The surface this binder covers is a patch of short strands and loops on the small subunit of nitrite reductase (NADH) from Actinomycetota. It has exposed isoleucine, alanine, proline and leucine side chains, with acidic and basic residues nearby. The binder is a helical miniprotein of 75 residues.

Target sequence: MTAIADPTWTLVGRVEDVPMLEGRTTAVDGRRIAIFRLPDGLAAIDAHCPHAAGPLADGIVADSCVTCPLHGRRFDLTTGLALNGDEAVAVHEIREEDGALWVRLA

Starting binder: SDKEAIKQHKEIMEVHDEFEKVKKTNDKKAKKEIKKKYIKLLEKYLEVMKNPKTVLERKIRFFIRMGLRAARALQ

Predicted complex (target, then binder):
């Protein structure tokens, strides 16, 4: 099943606009989402760190984690759990189809 | 290189995590020790990244500068 055929998916951009190991903020149904391009795929999470609302798309991406630029909370991009705290962010579904990026809120 | 920058970031995060754990305690001796250790590491890598050439290096340099402010403020 393709994302274009399923209305629960939202078109959020193109893969070429997200450089490797970088993030971009987008919106899905009014919710701010950070999307990331990783060596082994794509990730989508809530855009803001729950600690101090830090912009996670601007964070340091390494080892399938993102480090918030404000206070260094580090989130696993697969689970959404903080590795150095007890915070969590929601993880959303993301897929690429013919260069287009689609997100489905969890 | 990005490989070297990632290695440096990992080293920084190990000490950062220790700093955050000790910061939450009432152990003044441990706070003094981790403050000195973290500042020394951050100053080293601030010099290494004084002329950042990549987005990754710019992000790490920003994190180092924020970490120095936090570590210097620890009481």
């Amino acid at each position: 099943m393709t994302a274009i055929a399923d209305p629960t998916w939202t078109l959020v951009g193109r893969v070429e606009d997200v450089p490797m190991l970088e993030g971009r903020t987008t919106a899905v149904d009014g919710r701010r989402i950070a999307i990331f391009r990783l060596p082994d795929g794509l990730a989508a999470i809530d855009a803001h760190c729950p600690h101090a609302a830090g912009p996670l798309a601007d964070g340091i991406v390494a080892d399938s984690c993102v480090t918030c630029p404000l206070h260094g909370r580090r989130f696993d991009l697969t689970t959404g759990l903080a590795l150095n705290g007890d915070e969590a962010v929601a993880v959303h579904e993301i897929r690429e189809e013919d260069g287009a990026l689609w997100v489905r809120l969890a | 290189s990005d490989k070297e920058a990632i290695k440096q970031h990992k080293e920084i995060m190990e000490v950062h995590d220790e700093f955050e754990k000790v910061k939450k305690t009432n152990d003044k001796k441990a706070k003094k020790e981790i403050k000195k250790k973290y500042i020394k590491l951050l100053e080293k890598y601030l010099e290494v990244m004084k002329n950042p050439k990549t987005v990754l290096e710019r992000k790490i340099r920003f994190f180092i500068r924020m970490g120095l402010r936090a570590a210097r403020a620890l009481q």

Helix 1 of the binder initially sets I6, H9 and M13 against the target strands carrying I60, A62, T67 and R74, while K10 and D17 form salt bridges with target D63 and R74. Helix 3 contributes V55, K59, I60, F62 and F63. Residues belong to the binder unless I mark them as the target's, and each mutant is made from the best design so far, the parent. All structures and outcomes here are computed, with no assay behind them.

A5→G is predicted to make the binder bind the target better. Neither residue keeps a contact with the target from this spot in helix 1, and I60 and F63 both lose their packing against target I60. The contacts don't explain the gain, but this mutant becomes the parent.

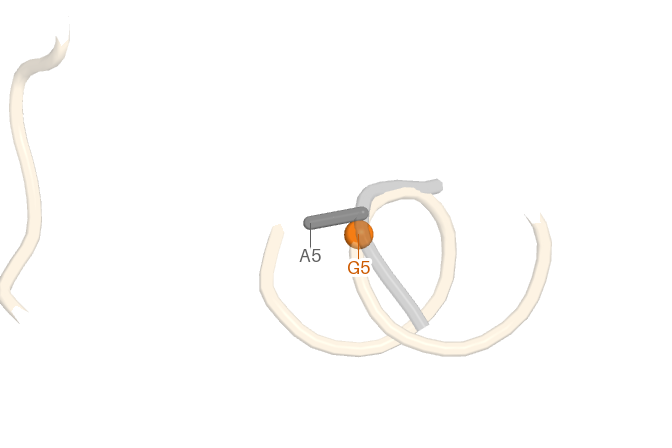
A5→G, with no target residue near enough to draw; close-ups show old side chains in gray, new ones in orange and target residues in blue. In every panel, a dashed line is a polar contact in that particular model; the description keeps to bonds found in a majority of the models.

Introduced into the parent, I6→A + M13→Q + H16→Y + F63→H gives a severely compromised predicted affinity. In the parent, I6 rests on target A62, M13 on target T67, G72 and R74, and F63 on target G72, while H16 hydrogen-bonds to the backbone of target H71. The mutant cannot be placed reliably. Losing so much hydrophobic surface is a plausible cause, though no single mutation can be blamed.

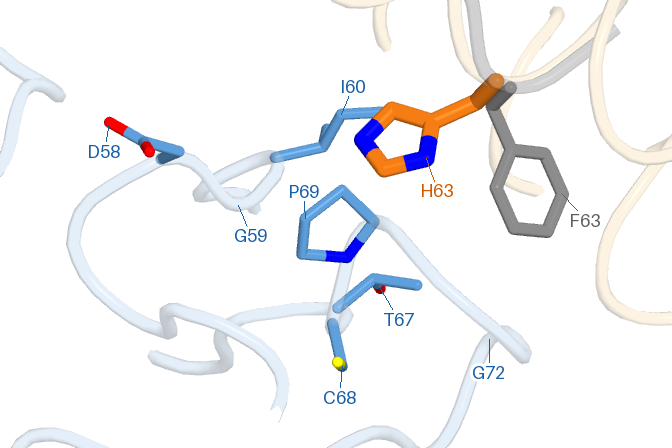
F63→H, overlaid on the parent's pose, with target D58, I60, T67, P69 and G72.

For H9→Y + K10→Y + H16→T + M66→Y, computed affinity goes down. Y9 keeps the hydrogen bond to target T67, and Y66 in helix 3 settles against target L70. However, Y10 trades the salt bridge with target D63 for a hydrogen bond, and positions 16 and 59 lose their bonds to the target backbone at H71 and G59. Those polar losses may outweigh the added packing.

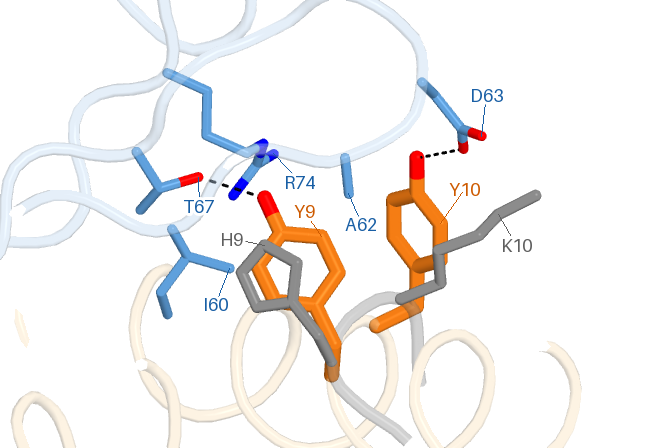
H9→Y + K10→Y beside target I60, A62, D63, T67 and R74.

H9→F + D17→K + K21→E + A70→L: a far worse predicted binder. No dependable pose emerges. Positions 21 and 70 have no steady contacts in the parent, whereas D17 pairs with target R74 and hydrogen-bonds to target N84. Pointing a lysine at that arginine is my main suspect, but this mutant doesn't isolate it.

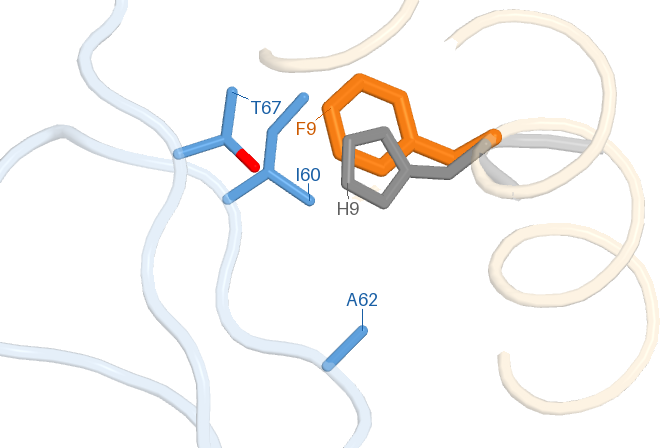
H9→F, overlaid on the parent's pose, with target I60, A62 and T67.

V55→T makes the binder bind better in the prediction. Valine in helix 3 simply leans on target E22. Threonine, nearly the same shape, keeps that contact and adds a hydrogen bond to the glutamate, which probably explains the gain. This is the new parent.

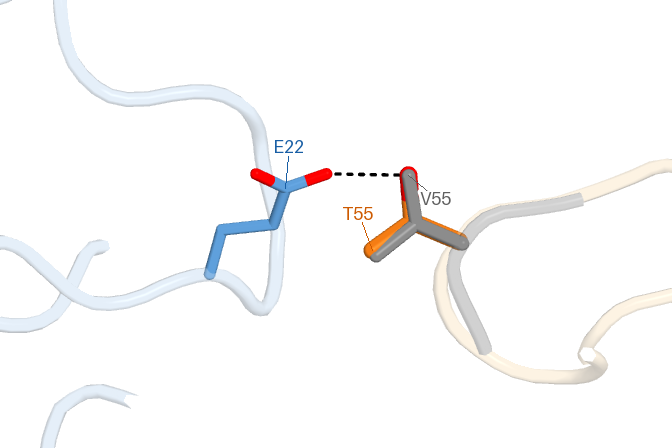
V55→T next to target E22.

With H9→F + R61→K + M66→E + A73→G introduced, modelled affinity is improved. F9 gives up the hydrogen bond to target T67 but still covers target I60 and T67, whose methyl groups suit a nonpolar ring. In helix 3, positions 61 and 73 stay out of contact, and 66 still only grazes target P69 and L70. Elsewhere, F62 picks up target L70 and M13 leaves target R74. All four mutations carry forward, with the credit unassigned. Evidently F9 is tolerated, despite its earlier appearance in a failed combination.

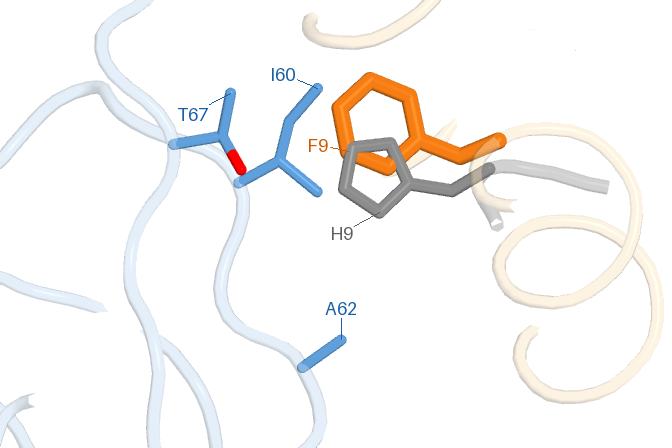
H9→F against target I60, A62 and T67.

L56→A sends predicted affinity sharply down. L56 in helix 3 only brushes target I60, yet the alanine mutant has no trustworthy pose. That faint contact hardly explains it, so perhaps leucine also supports the binder's own structure.

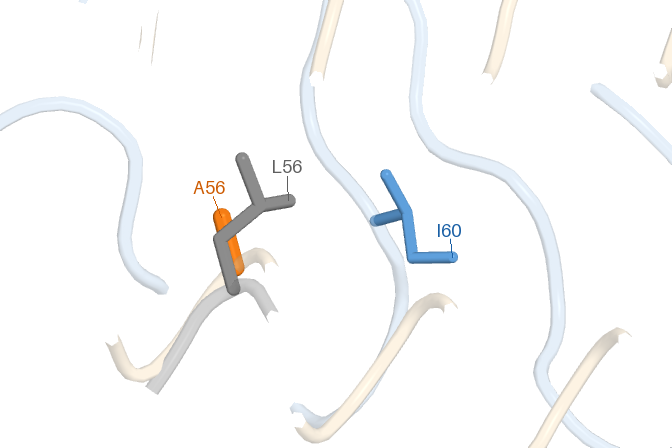
L56→A near target I60.

F63→Y: a much worse binder, as computed. The parent's ring lies against target P69 and G72, and tyrosine keeps only the glycine contact. H16 also loses its bond to the backbone of target H71. I infer that this snug site has little room for a hydroxyl, and that accommodating one shifts the interface.

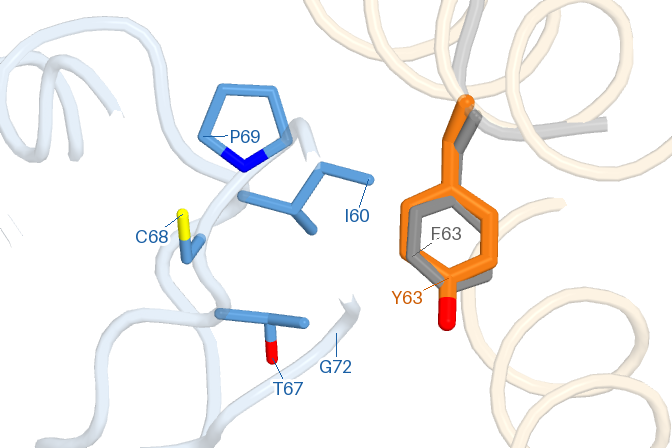
F63→Y among target I60, T67, C68, P69 and G72.

M13→F is expected to make the binder bind far worse. The ring retains target T67 and reaches target R74, but D17, one helical turn away, loses both its salt bridge to that arginine and its hydrogen bond to target N84. The extra bulk seems to disrupt a more valuable polar arrangement.

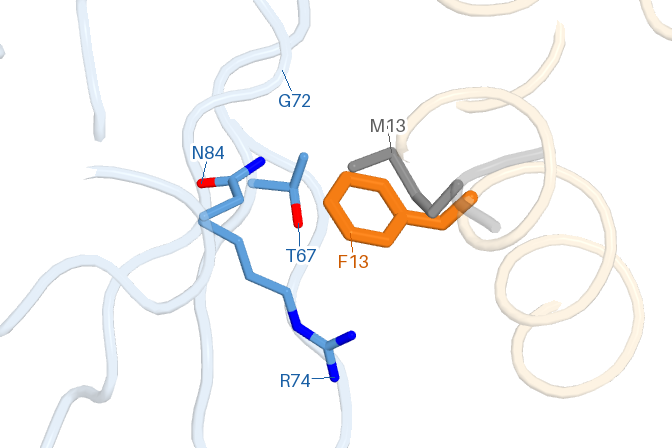
M13→F with target T67, G72, R74 and N84.

Putting I6→G + F9→R + K10→R + M13→Q into the parent leaves predicted affinity badly compromised. The mutant's placement on the target is uncertain. Position 10 stays positive, but the side chains covering target A62, I60 and T67 are removed or made polar, which likely spoils the hydrophobic face of helix 1.

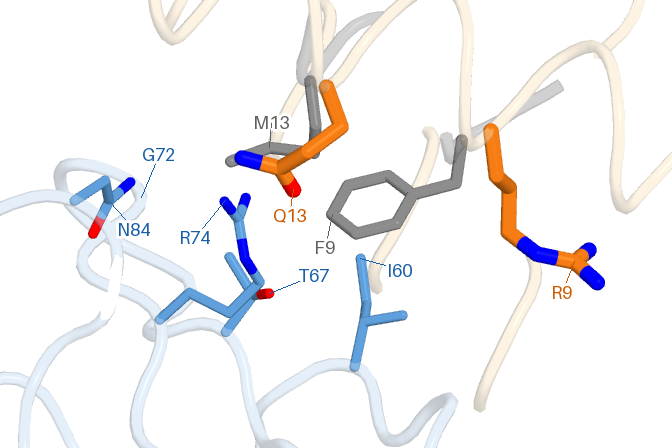
M13→Q + F9→R, overlaid on the parent's pose, with target I60, T67, G72, R74 and N84.

On I6→F + M13→Q + T55→R + E66→N, the affinity prediction points down. The new contacts look attractive: F6 adds target L21, Q13 hydrogen-bonds to target T67, R55 forms a salt bridge with target E22, and N66 bonds to the backbone of target P69. But R55 also approaches the like charge of target R24, and K10 loses target D63. Either could offset the gains, as could the cost of stripping water from the new polar groups.

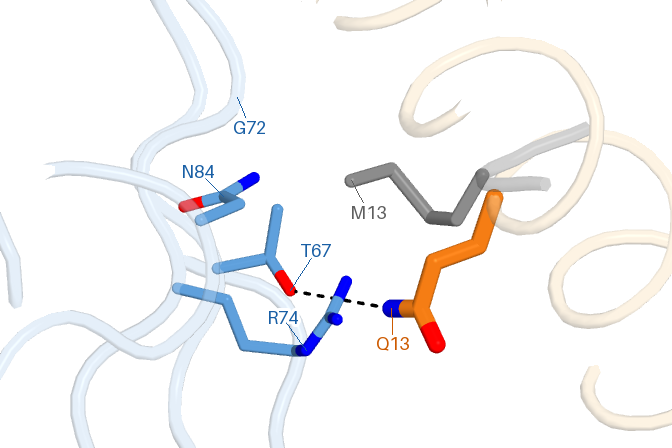
M13→Q with target T67, G72, R74 and N84.

F9→I: a far worse binder by prediction. No convincing complex forms, even though the position stays hydrophobic. Histidine, tyrosine and phenylalanine can all reach target I60 and T67 from here, so the site probably wants a flat ring, which a short, branched side chain cannot imitate.

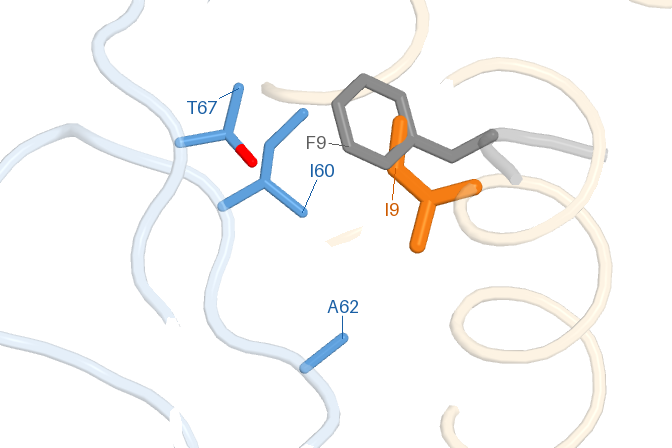
F9→I beside target I60, A62 and T67.

L56→Y leaves the binder's modelled binding about the same. Tyrosine makes much fuller contact than leucine, lying against target L21, I60 and V61 and hydrogen-bonding to that valine's backbone. Meanwhile I6 comes off target A62 and F62 off target L70. Gains and losses apparently cancel, and the parent keeps L56.

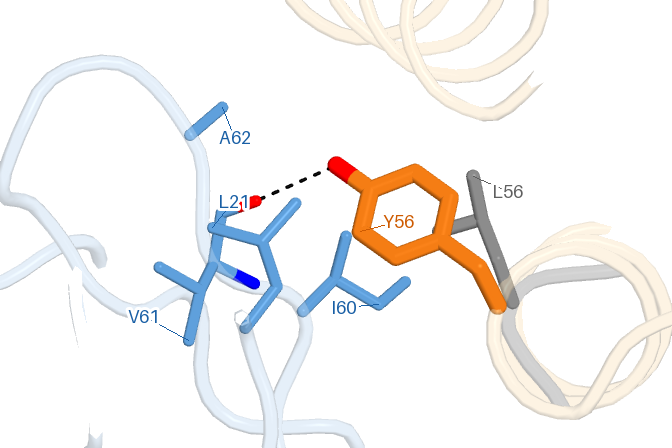
L56→Y with target L21, I60, V61 and A62.

Introduced into the binder, F62→W gives a lower computed affinity. Phenylalanine spans target P69 and L70, while tryptophan keeps the proline but exchanges the leucine for target D58. An aspartate is presumably a poorer partner for a large hydrophobic ring.

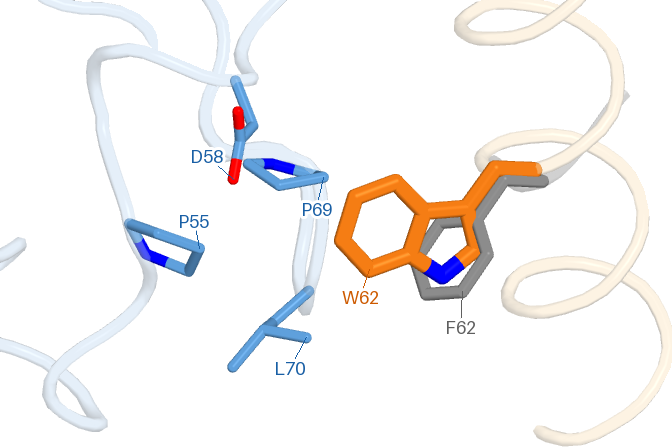
F62→W with target P55, D58, P69 and L70.

With K10→Y + M13→L + E20→D + F63→N, predicted affinity is down a long way, and the pose is too uncertain to read. E20 in helix 1 only skims target H71 and R73 in the parent, and position 13, over target T67, stays hydrophobic. Likelier culprits are removing the charge that pairs with target D63 and putting a small amide where a ring covers target P69 and G72, though their effects can't be separated.

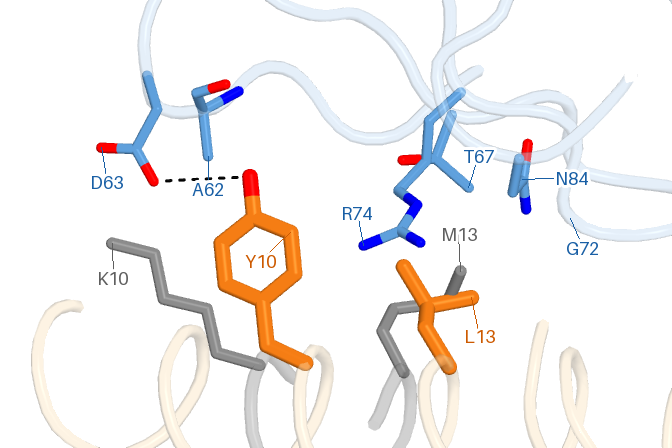
M13→L + K10→Y, overlaid on the parent's pose, with target A62, D63, T67, G72, R74 and N84.

F62→I: a much weaker binder in the model. Unlike the ring on target P69 and L70, isoleucine holds no steady contact, and its neighbours suffer too: K59 leaves target D58 and F63 leaves target P69. Taken with tryptophan, this suggests that phenylalanine has the reach and shape to seat helix 3 on the target loop.

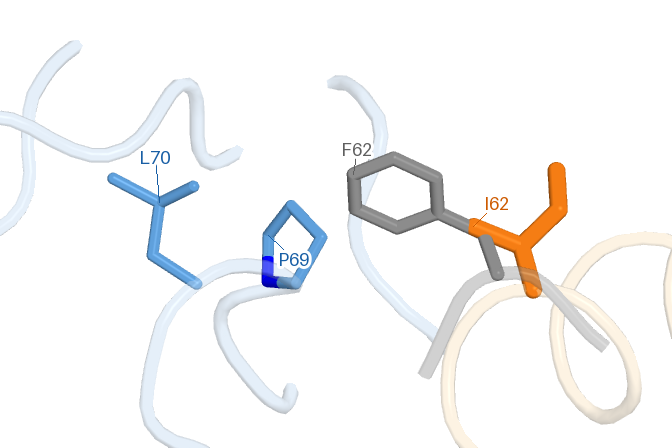
F62→I beside target P69 and L70.

N51→D + P52→E + E57→Y + E66→I is predicted to make the binder bind the target better. Loop positions 51 and 52 and helix 3 position 57 have no lasting target contact before or after, and I66 grazes target P69 and L70 as the glutamate does. Binder I60 regains target I60, while F62 loses target L70. Isoleucine may suit that nonpolar edge better than a charge, but the contacts don't settle the cause. All four mutations are kept.

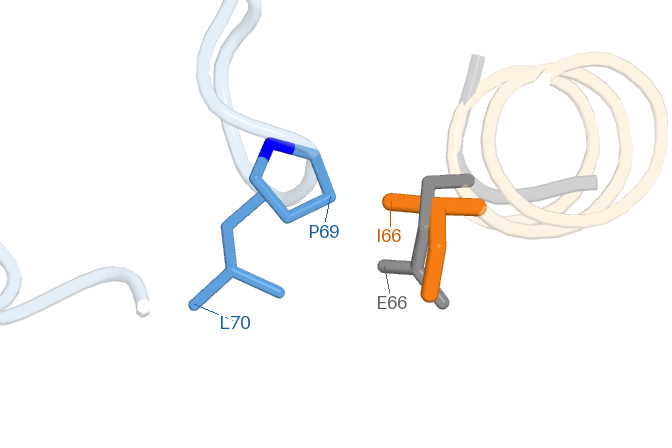
E66→I near target P69 and L70.

Introduced into this new parent, F63→L compromises the computed affinity. Leucine holds target P69 but not G72, while T55 slips off target E22 and binder I60 off target I60. The penalty is milder than for tyrosine in the earlier parent, which fits a site that prefers a nonpolar side chain and is best filled by a plain ring.

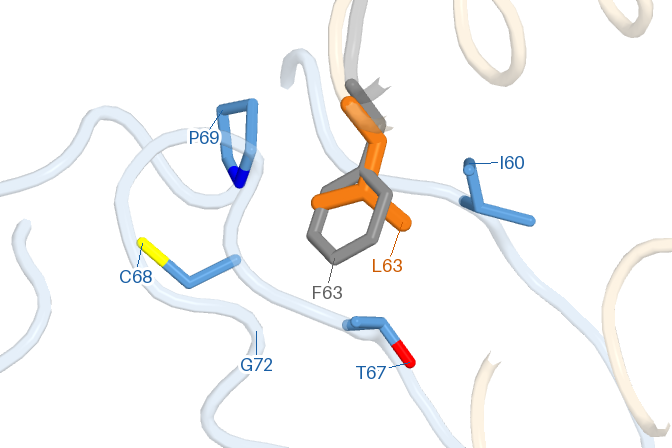
F63→L among target I60, T67, C68, P69 and G72.

The best design overall is therefore the starting binder with A5→G + H9→F + N51→D + P52→E + V55→T + E57→Y + R61→K + M66→I + A73→G. It is predicted to bind far better than the start, and its interface is modelled with confidence.

Final binder: SDKEGIKQFKEIMEVHDEFEKVKKTNDKKAKKEIKKKYIKLLEKYLEVMKDEKTTLYRKIKFFIRIGLRAARGLQ

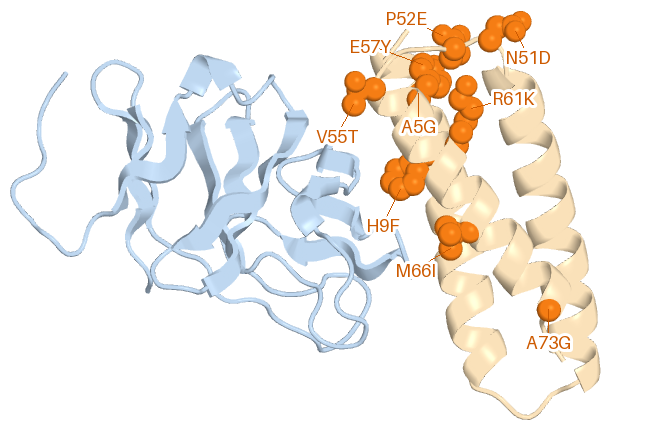
The whole final complex, with the target in pale blue, the binder in pale orange and side chains that differ from the start as orange spheres.

What the predictions favor against this target is a closely fitted aromatic centre: a flat ring at binder position 9 over target I60 and T67, and phenylalanines at 62 and 63 against target P69 and G72. Around it they favor hydrophobic I6 on target A62, a slim methionine at 13, and a sizeable side chain at 56, either leucine or tyrosine. At the rim, they prefer threonine to valine at 55, beside target E22. The best design also keeps K10 paired with target D63, H16 bonded to the backbone of target H71, and D17 engaging target R74 and N84, although none of those three is mutated alone.

They argue against shrinking positions 9, 56, 62 or 63, enlarging 13 or 62, adding a hydroxyl at 63, or making the hydrophobic face of helix 1 polar. Be wary, too, of a larger side chain that wins new contacts while displacing its neighbours, because here that trade tends to leave predicted binding unchanged or worse.